Designing a minibinder against an isochorismatase family protein

A glutamine sits amid a mostly helical patch on this bacterial isochorismatase family protein, offering a binder both an amide for hydrogen bonds and a short carbon chain to lean on.

Target: MTQRALLVVDYSYDFIAEDGKLTCGEAGQRIESFIVQRVQDYIANDDNVFFLMDLHEENDPYHPETKLFPPHNIIGTPGRELYGEVKELYETIQPKNNVHFINKRRYDSFYGTPLDALLRERNIDTVEILGVCTDICVLHTAVSAYNLGYHLIIPTAGVASFNQIGHEWALSHFKDTLGAKVE

Starting 64-residue minibinder: NSLTPEDRREFARLTIRAQKLGRKLERAEAADNPDPDKIERLNREHRATRRQQLEILRREVERQ

Predicted complex (target, then binder):
């Protein structure tokens, strides 16, 4: 019996919108319909969906990203909201007990979060990972899932990056090095 | 939180429609001379299909 969950990584206004503070632009916008469809399919099948969302505090001198990137996904700002149709979908389904929203403070969705515990409690051994960016937060989440012993599925139509070379490298890495089912 | 049998059948029909629309969109966008009016129409239909599925899920949530 396969128990699986969908991980929706960092699909926020700041990462996706044309005027987002750290946007991946059109590439991130093009995967919107796929994400909506996949989430709806999981929910219709009574499967678990986890929204993993980067969270920053304004003027945080301790966060390692503060020196690398402009402020983005700041607590209490619209930049942290889910983007577009994904926002509306989440607002509709969020009362369900198989819909989860987890804040994260690092690229890796497992680092310092309850994600692993929640997956284990539900006897989930397989994760499908989509969202942005393929070669950053998706990559880091996939590496941790691999090290923790999860089976991985990466839908190519559901991941995006502003870095096409990094995107392609990461997809090959998922398949050849992490043993993921890249579809 | 399971869908009724009737809603599950309708959801499945809409999934098939969305897949067909997705393939039509891929072909239209890949054409040598893409027709922007056709692409816009297909996007509207694709979005409408997803919204119909969302309404099925909304009804389920409201029943719970």
């Amino acid at each position: 019996m396969t128990q699986r969950a969908l991980l929706v990584v960092d699909y926020s206004y700041d990462f996706i919108a044309e005027d987002g503070k750290l946007t991946c632009g059109e590439a991130g916008q093009r995967i919107e319909s796929f994400i909506v469809q996949r989430v709806q399919d999981y929910i219709a099948n009574d499967d678990n969906v986890f929204f993993l969302m980067d969270l920053h505090e304004e003027n945080d001198p301790y966060h390692p990203e503060t020196k690398l990137f402009p402020p983005h996904n700041i607590i209490g700002t619209p930049g942290r909201e889910l983007y577009g149709e994904v926002k509306e979908l989440y607002e509709t389904i969020q009362p369900k007990n198989n819909v989860h929203f987890i804040n994260k403070r690092r690229y890796d969705s497992f680092y310092g979060t309850p994600l692993d515990a929640l997956l284990r409690e539900r006897n989930i051994d397989t994760v499908e990972i989509l969202g942005v960016c393929t070669d950053i937060c998706v990559l880091h989440t996939a590496v941790s899932a691999y090290n923790l012993g999860y089976h991985l599925i990466i839908p190519t139509a559901g991941v995006a990056s502003f870095n096409q070379i990094g995107h392609e490298w990461a997809l090959s890495h998922f398949k050849d090095t992490l043993g993921a089912k890249v579809e | 939180n399971s869908l009724t049998p009737e809603d599950r059948r309708e959801f499945a029909r809409l999934t098939i429609r969305a897949q067909k629309l997705g393939r039509k969109l891929e072909r239209a966008e890949a054409a040598d001379n893409p027709d922007p009016d056709k692409i816009e129409r297909l996007n509207r239909e694709h979005r409408a299909t997803r919204r119909q599925q969302l309404e099925i899920l909304r009804r389920e949530v409201e029943r719970q």

All structures and outcomes here are computed, with no experiment to confirm them. Each variant makes swaps in the incumbent, the best binder so far.

1. How do L3F, G22I and Q53R change affinity? The binder's loop residue Leu3 touches target Ala44, its first-helix Gly22 has no steady partner, and its second-helix Gln53 hydrogen-bonds to target Gln37 and Gln40. Prediction: affinity probably changes little, so the incumbent stays. The new Arg53 forms a salt bridge with target Asp41, but hydrogen bonds lost near the binder's N-terminus may offset it.

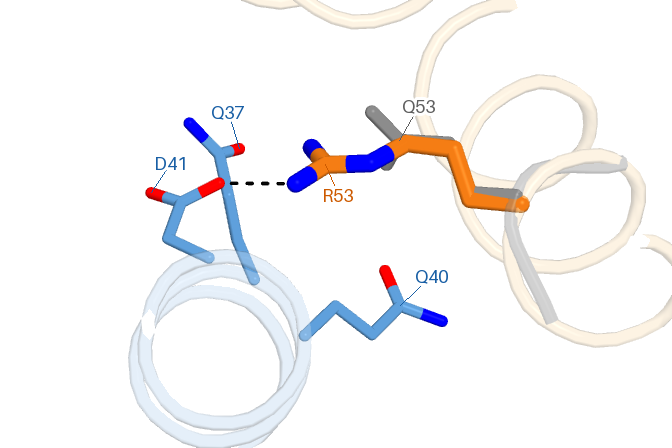
Q53R beside target Gln37, Gln40 and Asp41, with the old side chain gray, the new one orange and target residues blue. Only one of the repeated predictions is pictured each time, with dashes for its possible hydrogen bonds; the description keeps to bonds found in a majority of the models.

2. Is the F11L, L54K variant worth synthesizing for tighter binding? The binder's first-helix Phe11 rests on target Gln40, Asp41 and Ala44, and its second-helix Leu54 on target Glu88, Leu89 and Thr92. Prediction: no, it probably binds far worse. No reliable pose emerges. Shrinking the aromatic side chain or placing a charge against target Leu89 could be responsible.

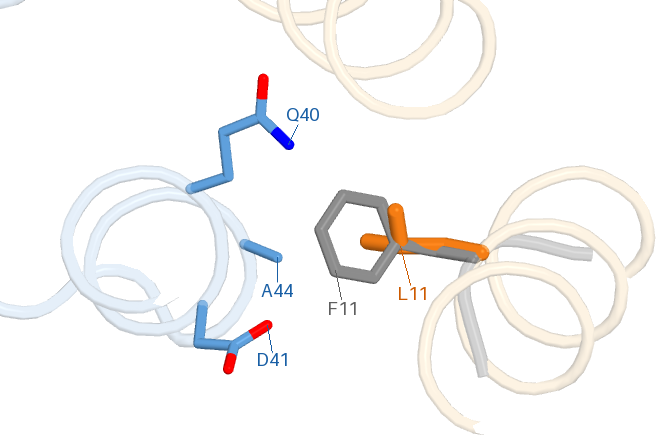
F11L laid onto the incumbent's pose, near target Gln40, Asp41 and Ala44.

3. Do N1W, R8V and R50D improve affinity? Binder Asn1 (loop) and Arg8 (first helix) hydrogen-bond to target Lys96 and Ala44 respectively, while binder Arg50 (second helix) lies against target Ser33 and Val36 and pairs with Glu85. Prediction: no, affinity drops sharply. The pose is uncertain, though an aspartate near target Glu85 could turn attraction into repulsion.

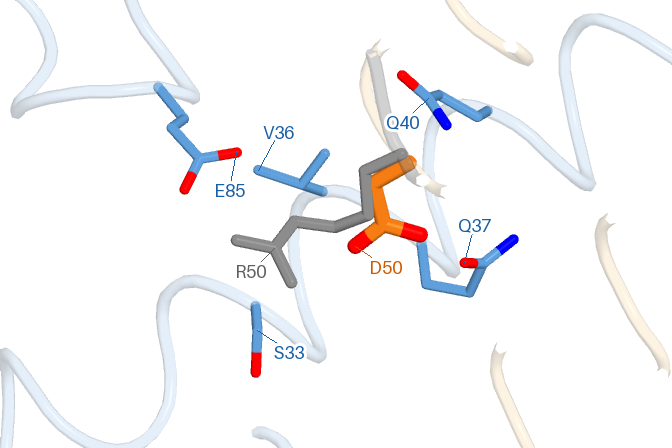
R50D laid onto the incumbent's pose, near target Ser33, Val36 and Glu85.

4. Is it true that S2N, L3M and Q53M would impair recognition? The binder's loop residue Ser2 hydrogen-bonds to target Asp46, its Leu3 touches Ala44, and its Gln53 bonds to Gln37 and Gln40. Prediction: true, recognition suffers. The new Asn2 has no steady partner, Met3 only grazes target Ala44, and Met53 meets target Gln40 without hydrogen bonding. Lost polar contacts are a plausible cause.

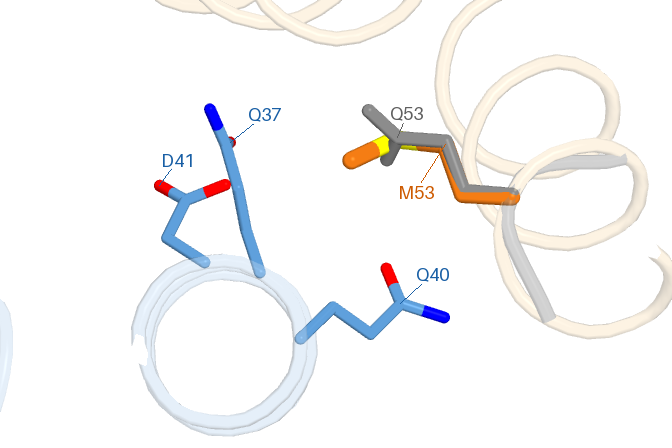
Q53M beside target Gln37, Gln40 and Asp41.

5. Are R47Q and L54F likely to make the binder stickier? Its second-helix Arg47 pairs with target Glu85, and its Leu54 nestles against target Glu88, Leu89 and Thr92. Prediction: no, likely far less sticky. With no dependable pose, the missing charge and the bulkier ring both remain suspects.

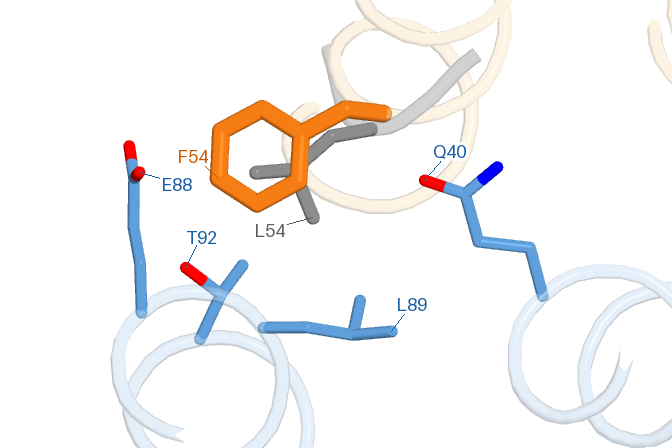
L54F beside target Glu88, Leu89 and Thr92.

6. What do N1Q, R8K and L57A do to affinity? Binder Asn1 and Arg8 bond to target Lys96 and Ala44, while Leu57, on the binder's second helix, contacts target Gln40, Ile43 and Ile93. Prediction: they probably lower it greatly. The binder's placement is unclear, but alanine may be too short to cover those hydrophobic isoleucines.

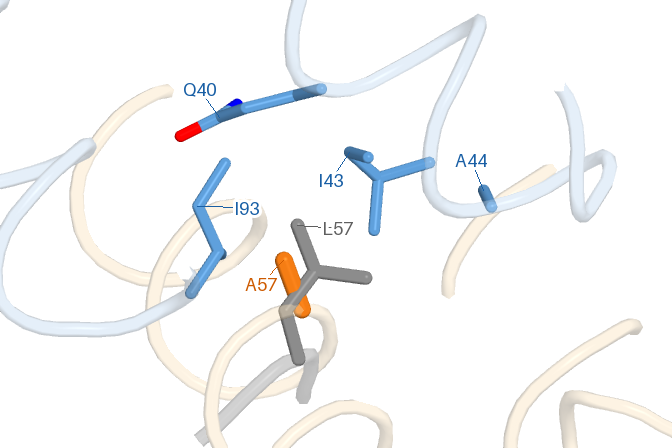
L57A laid onto the incumbent's pose, near target Gln40, Ile43 and Ile93.

7. Is the R50Y, V61L variant worth making? Binder Arg50 meets target Ser33, Val36 and Glu85, and binder Val61, late in the second helix, sits against target Pro95 and Lys96. Prediction: no, it probably binds much worse. No convincing pose appears. Perhaps the rigid ring or the larger leucine fits poorly.

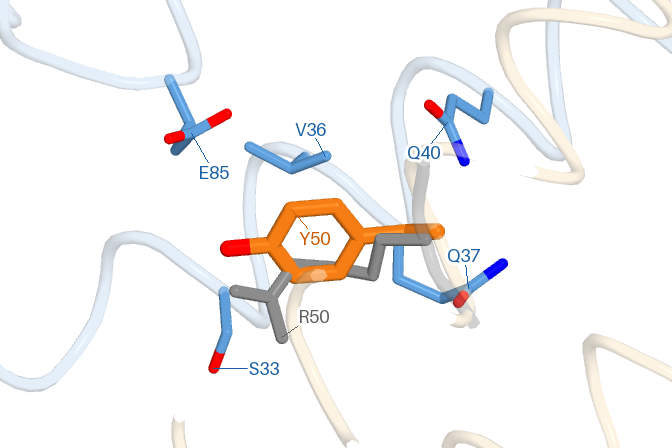
R50Y beside target Ser33, Val36 and Glu85.

8. Does affinity improve with K24R, Q53R and E60D? The binder's first-helix Lys24 has no steady partner, its Gln53 bonds to target Gln37 and Gln40, and its second-helix Glu60 pairs with target Lys96 close to the like-charged Asp46. Prediction: yes, affinity improves, and this variant becomes the incumbent. The new Arg53 bridges to target Asp41, while the shorter Asp60 keeps its lysine partner without crowding target Asp46. Reduced repulsion may help, as may rearranged N-terminal hydrogen bonds, but no swap is tested alone.

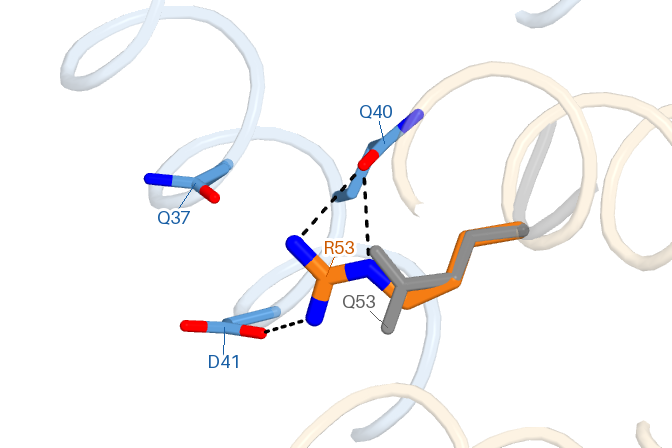
Q53R beside target Gln37, Gln40 and Asp41.

9. Would F11W and R50L impair recognition? Binder Phe11 now rests on target Gln40 and Ala44, while binder Arg50 lies along target Ser33, Val36 and Gln37 and pairs with Glu85. Prediction: no, recognition improves, and both swaps join the incumbent. Trp11 and Leu50 preserve the packing, though the salt bridge goes. Binder His46 gains a hydrogen bond to target Ser33, and binder Glu26 reaches target Ala157. A broader ring and a compact hydrophobic side chain may let the helices settle more snugly.

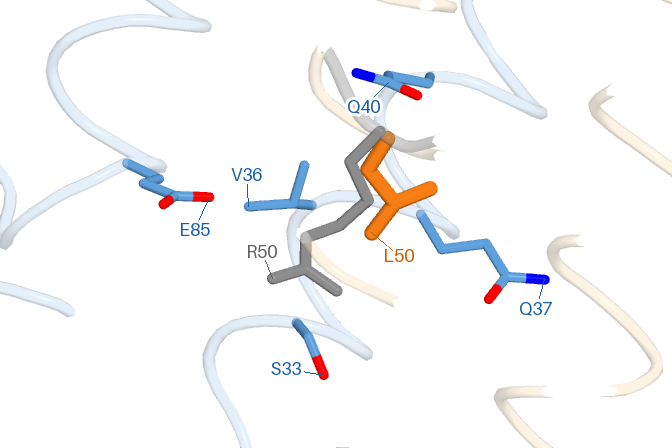
R50L beside target Ser33, Val36, Gln37 and Glu85.

10. Should L25K and R53H make the binder stickier? Its first-helix Leu25 brushes target Ser33, and its Arg53 hydrogen-bonds to target Gln40 and the Gln37 backbone while pairing with Asp41. Prediction: no, likely far less sticky. The new Lys25 bonds to target Ser33, but His53 holds only target Gln40. Shorter and mostly neutral, histidine probably cannot sustain arginine's network.

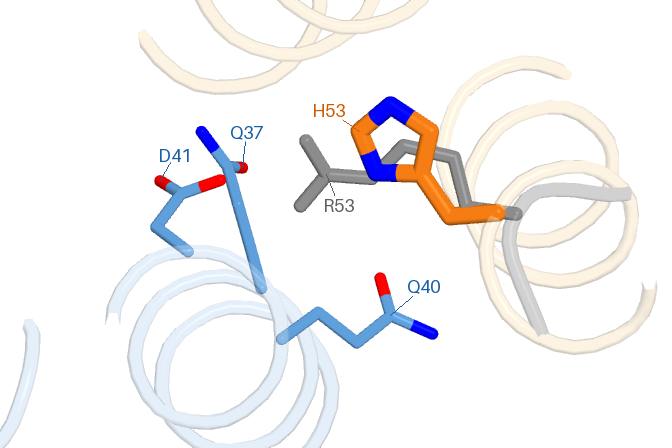
R53H beside target Gln37, Gln40 and Asp41.

11. How do H46L, L54H and D60E affect affinity? The binder's second-helix His46 bonds to target Ser33 and Gln37, its Leu54 contacts Glu88, Leu89 and Thr92, and its Asp60 pairs with Lys96. Prediction: probably little change, so the incumbent stays. The new Leu46 loses those hydrogen bonds, while His54 keeps the packing and bonds to target Thr92, perhaps compensating. Binder Glu60 retains the salt bridge.

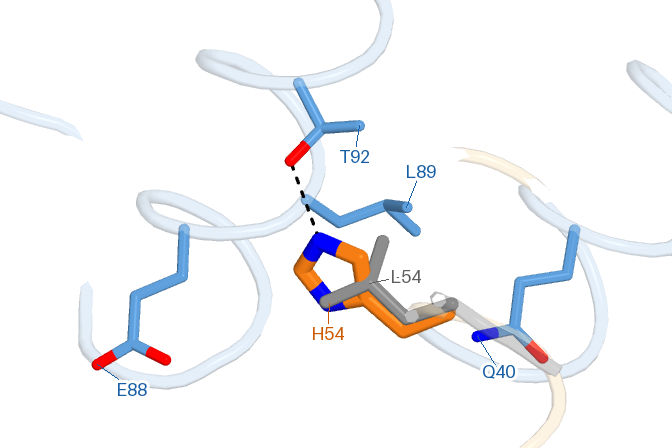
L54H beside target Glu88, Leu89 and Thr92.

12. Does the R53K, R58H variant merit synthesis? On the binder's second helix, Arg53 engages target Gln37, Gln40 and Asp41, while Arg58 pairs with target Glu88 and leans on Thr92. Prediction: no, it probably binds far worse. The new Lys53 keeps its salt bridge but loses the hydrogen bonds, and His58 gives up target Glu88. Either loss could matter.

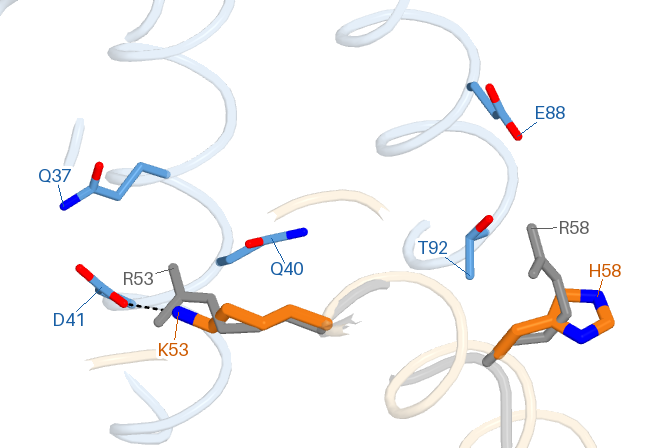
R53K and R58H beside target Gln40, Asp41, Glu88 and Thr92.

13. Can L50F and R51L improve affinity? Binder Leu50 sits against target Ser33, Val36 and Gln37, and its neighbor Arg51 pairs with target Glu85. Prediction: no, affinity falls steeply. The new Phe50 shifts toward target Glu85 and Glu88, Leu51 cannot form a salt bridge, and binder His46 loses its bond to target Gln37. Greasy side chains probably suit this acidic patch poorly.

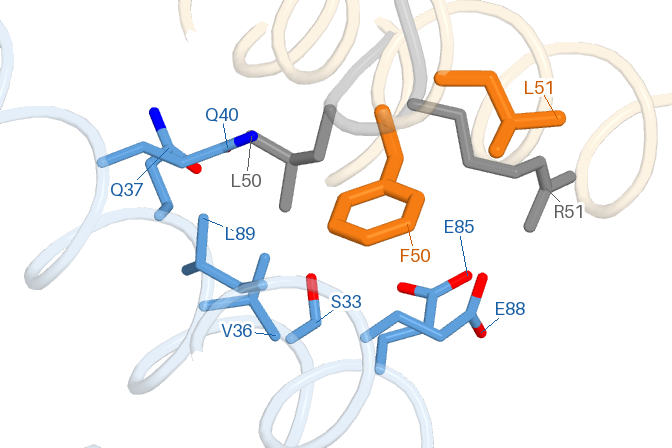
L50F and R51L beside target Val36, Glu85 and Glu88.

14. Is it true that N43M and R47K would weaken recognition? The binder's second-helix Asn43 skims target Ser33, and its Arg47 now bridges target Glu32 and Glu85. Prediction: not true, recognition holds about steady, and the incumbent remains. The new Met43 rests on target Arg30, and Lys47 keeps the bridge to target Glu32, suggesting that either positive side chain can serve here.

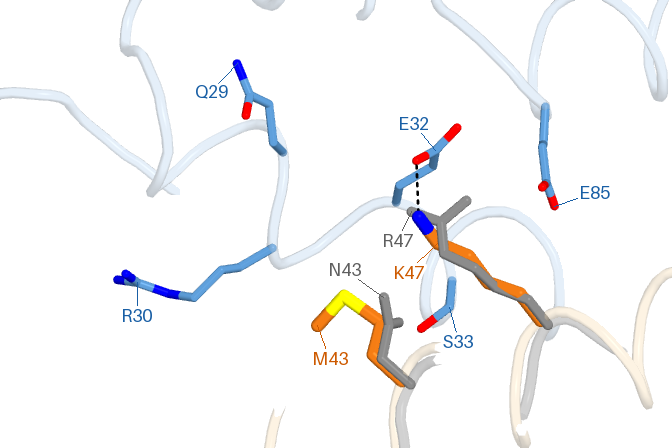
R47K and N43M beside target Arg30, Glu32, Ser33 and Glu85.

15. Are R47E and R58G likely to add stickiness? Binder Arg47 pairs with target Glu32 and Glu85, and binder Arg58 with target Glu88. Prediction: no, the binder is likely far less sticky. The new Glu47 faces the like charge of target Glu32, and Gly58 scarcely reaches target Thr92. Repulsion and missing salt bridges probably combine.

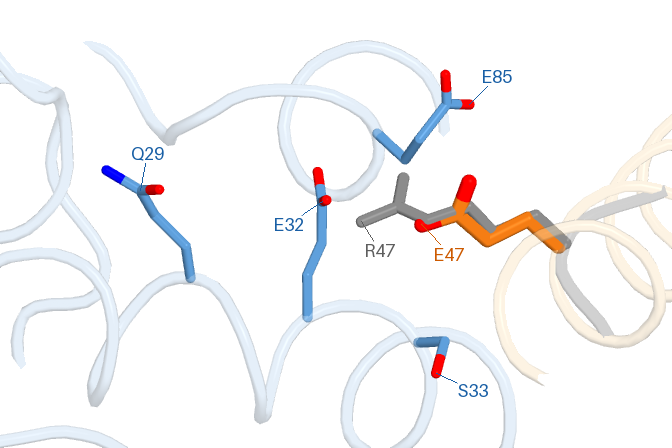
R47E beside target Glu32, Ser33 and Glu85.

The best design is variant 9, which carries F11W, K24R, R50L, Q53R and E60D. It is predicted to bind far better than the start, with a confidently modelled interface.

Final sequence: NSLTPEDRREWARLTIRAQKLGRRLERAEAADNPDPDKIERLNREHRATLRQRLEILRRDVERQ

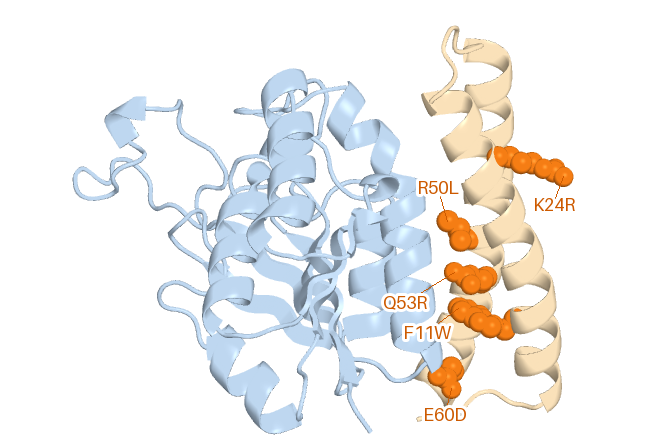
The final complex, with the target pale blue, the binder pale orange and side chains that differ from the start as orange spheres.

The predictions favor a binder whose second helix carries most of the interface, with hydrophobic packing bordered by complementary charges. Its Leu50 covers target Val36, its Leu54 covers Leu89 (histidine also seems tolerated), its Leu57 meets Gln40, and its Val61 meets Pro95. An aromatic residue at binder position 11 adds support over target Gln40 and Ala44.

For polar contacts, they favor arginine at binder position 53, linking target Gln37, Gln40 and Asp41. They also favor positive side chains at 47, 51 and 58 facing target Glu32, Glu85 and Glu88, and an acid at 60 facing target Lys96. They disfavor acids at binder positions 47 and 50, aromatic rings at 50, lysine or phenylalanine at 54, and truncation at 57 or 58. Because the swaps always come in groups, each of these preferences remains an inference.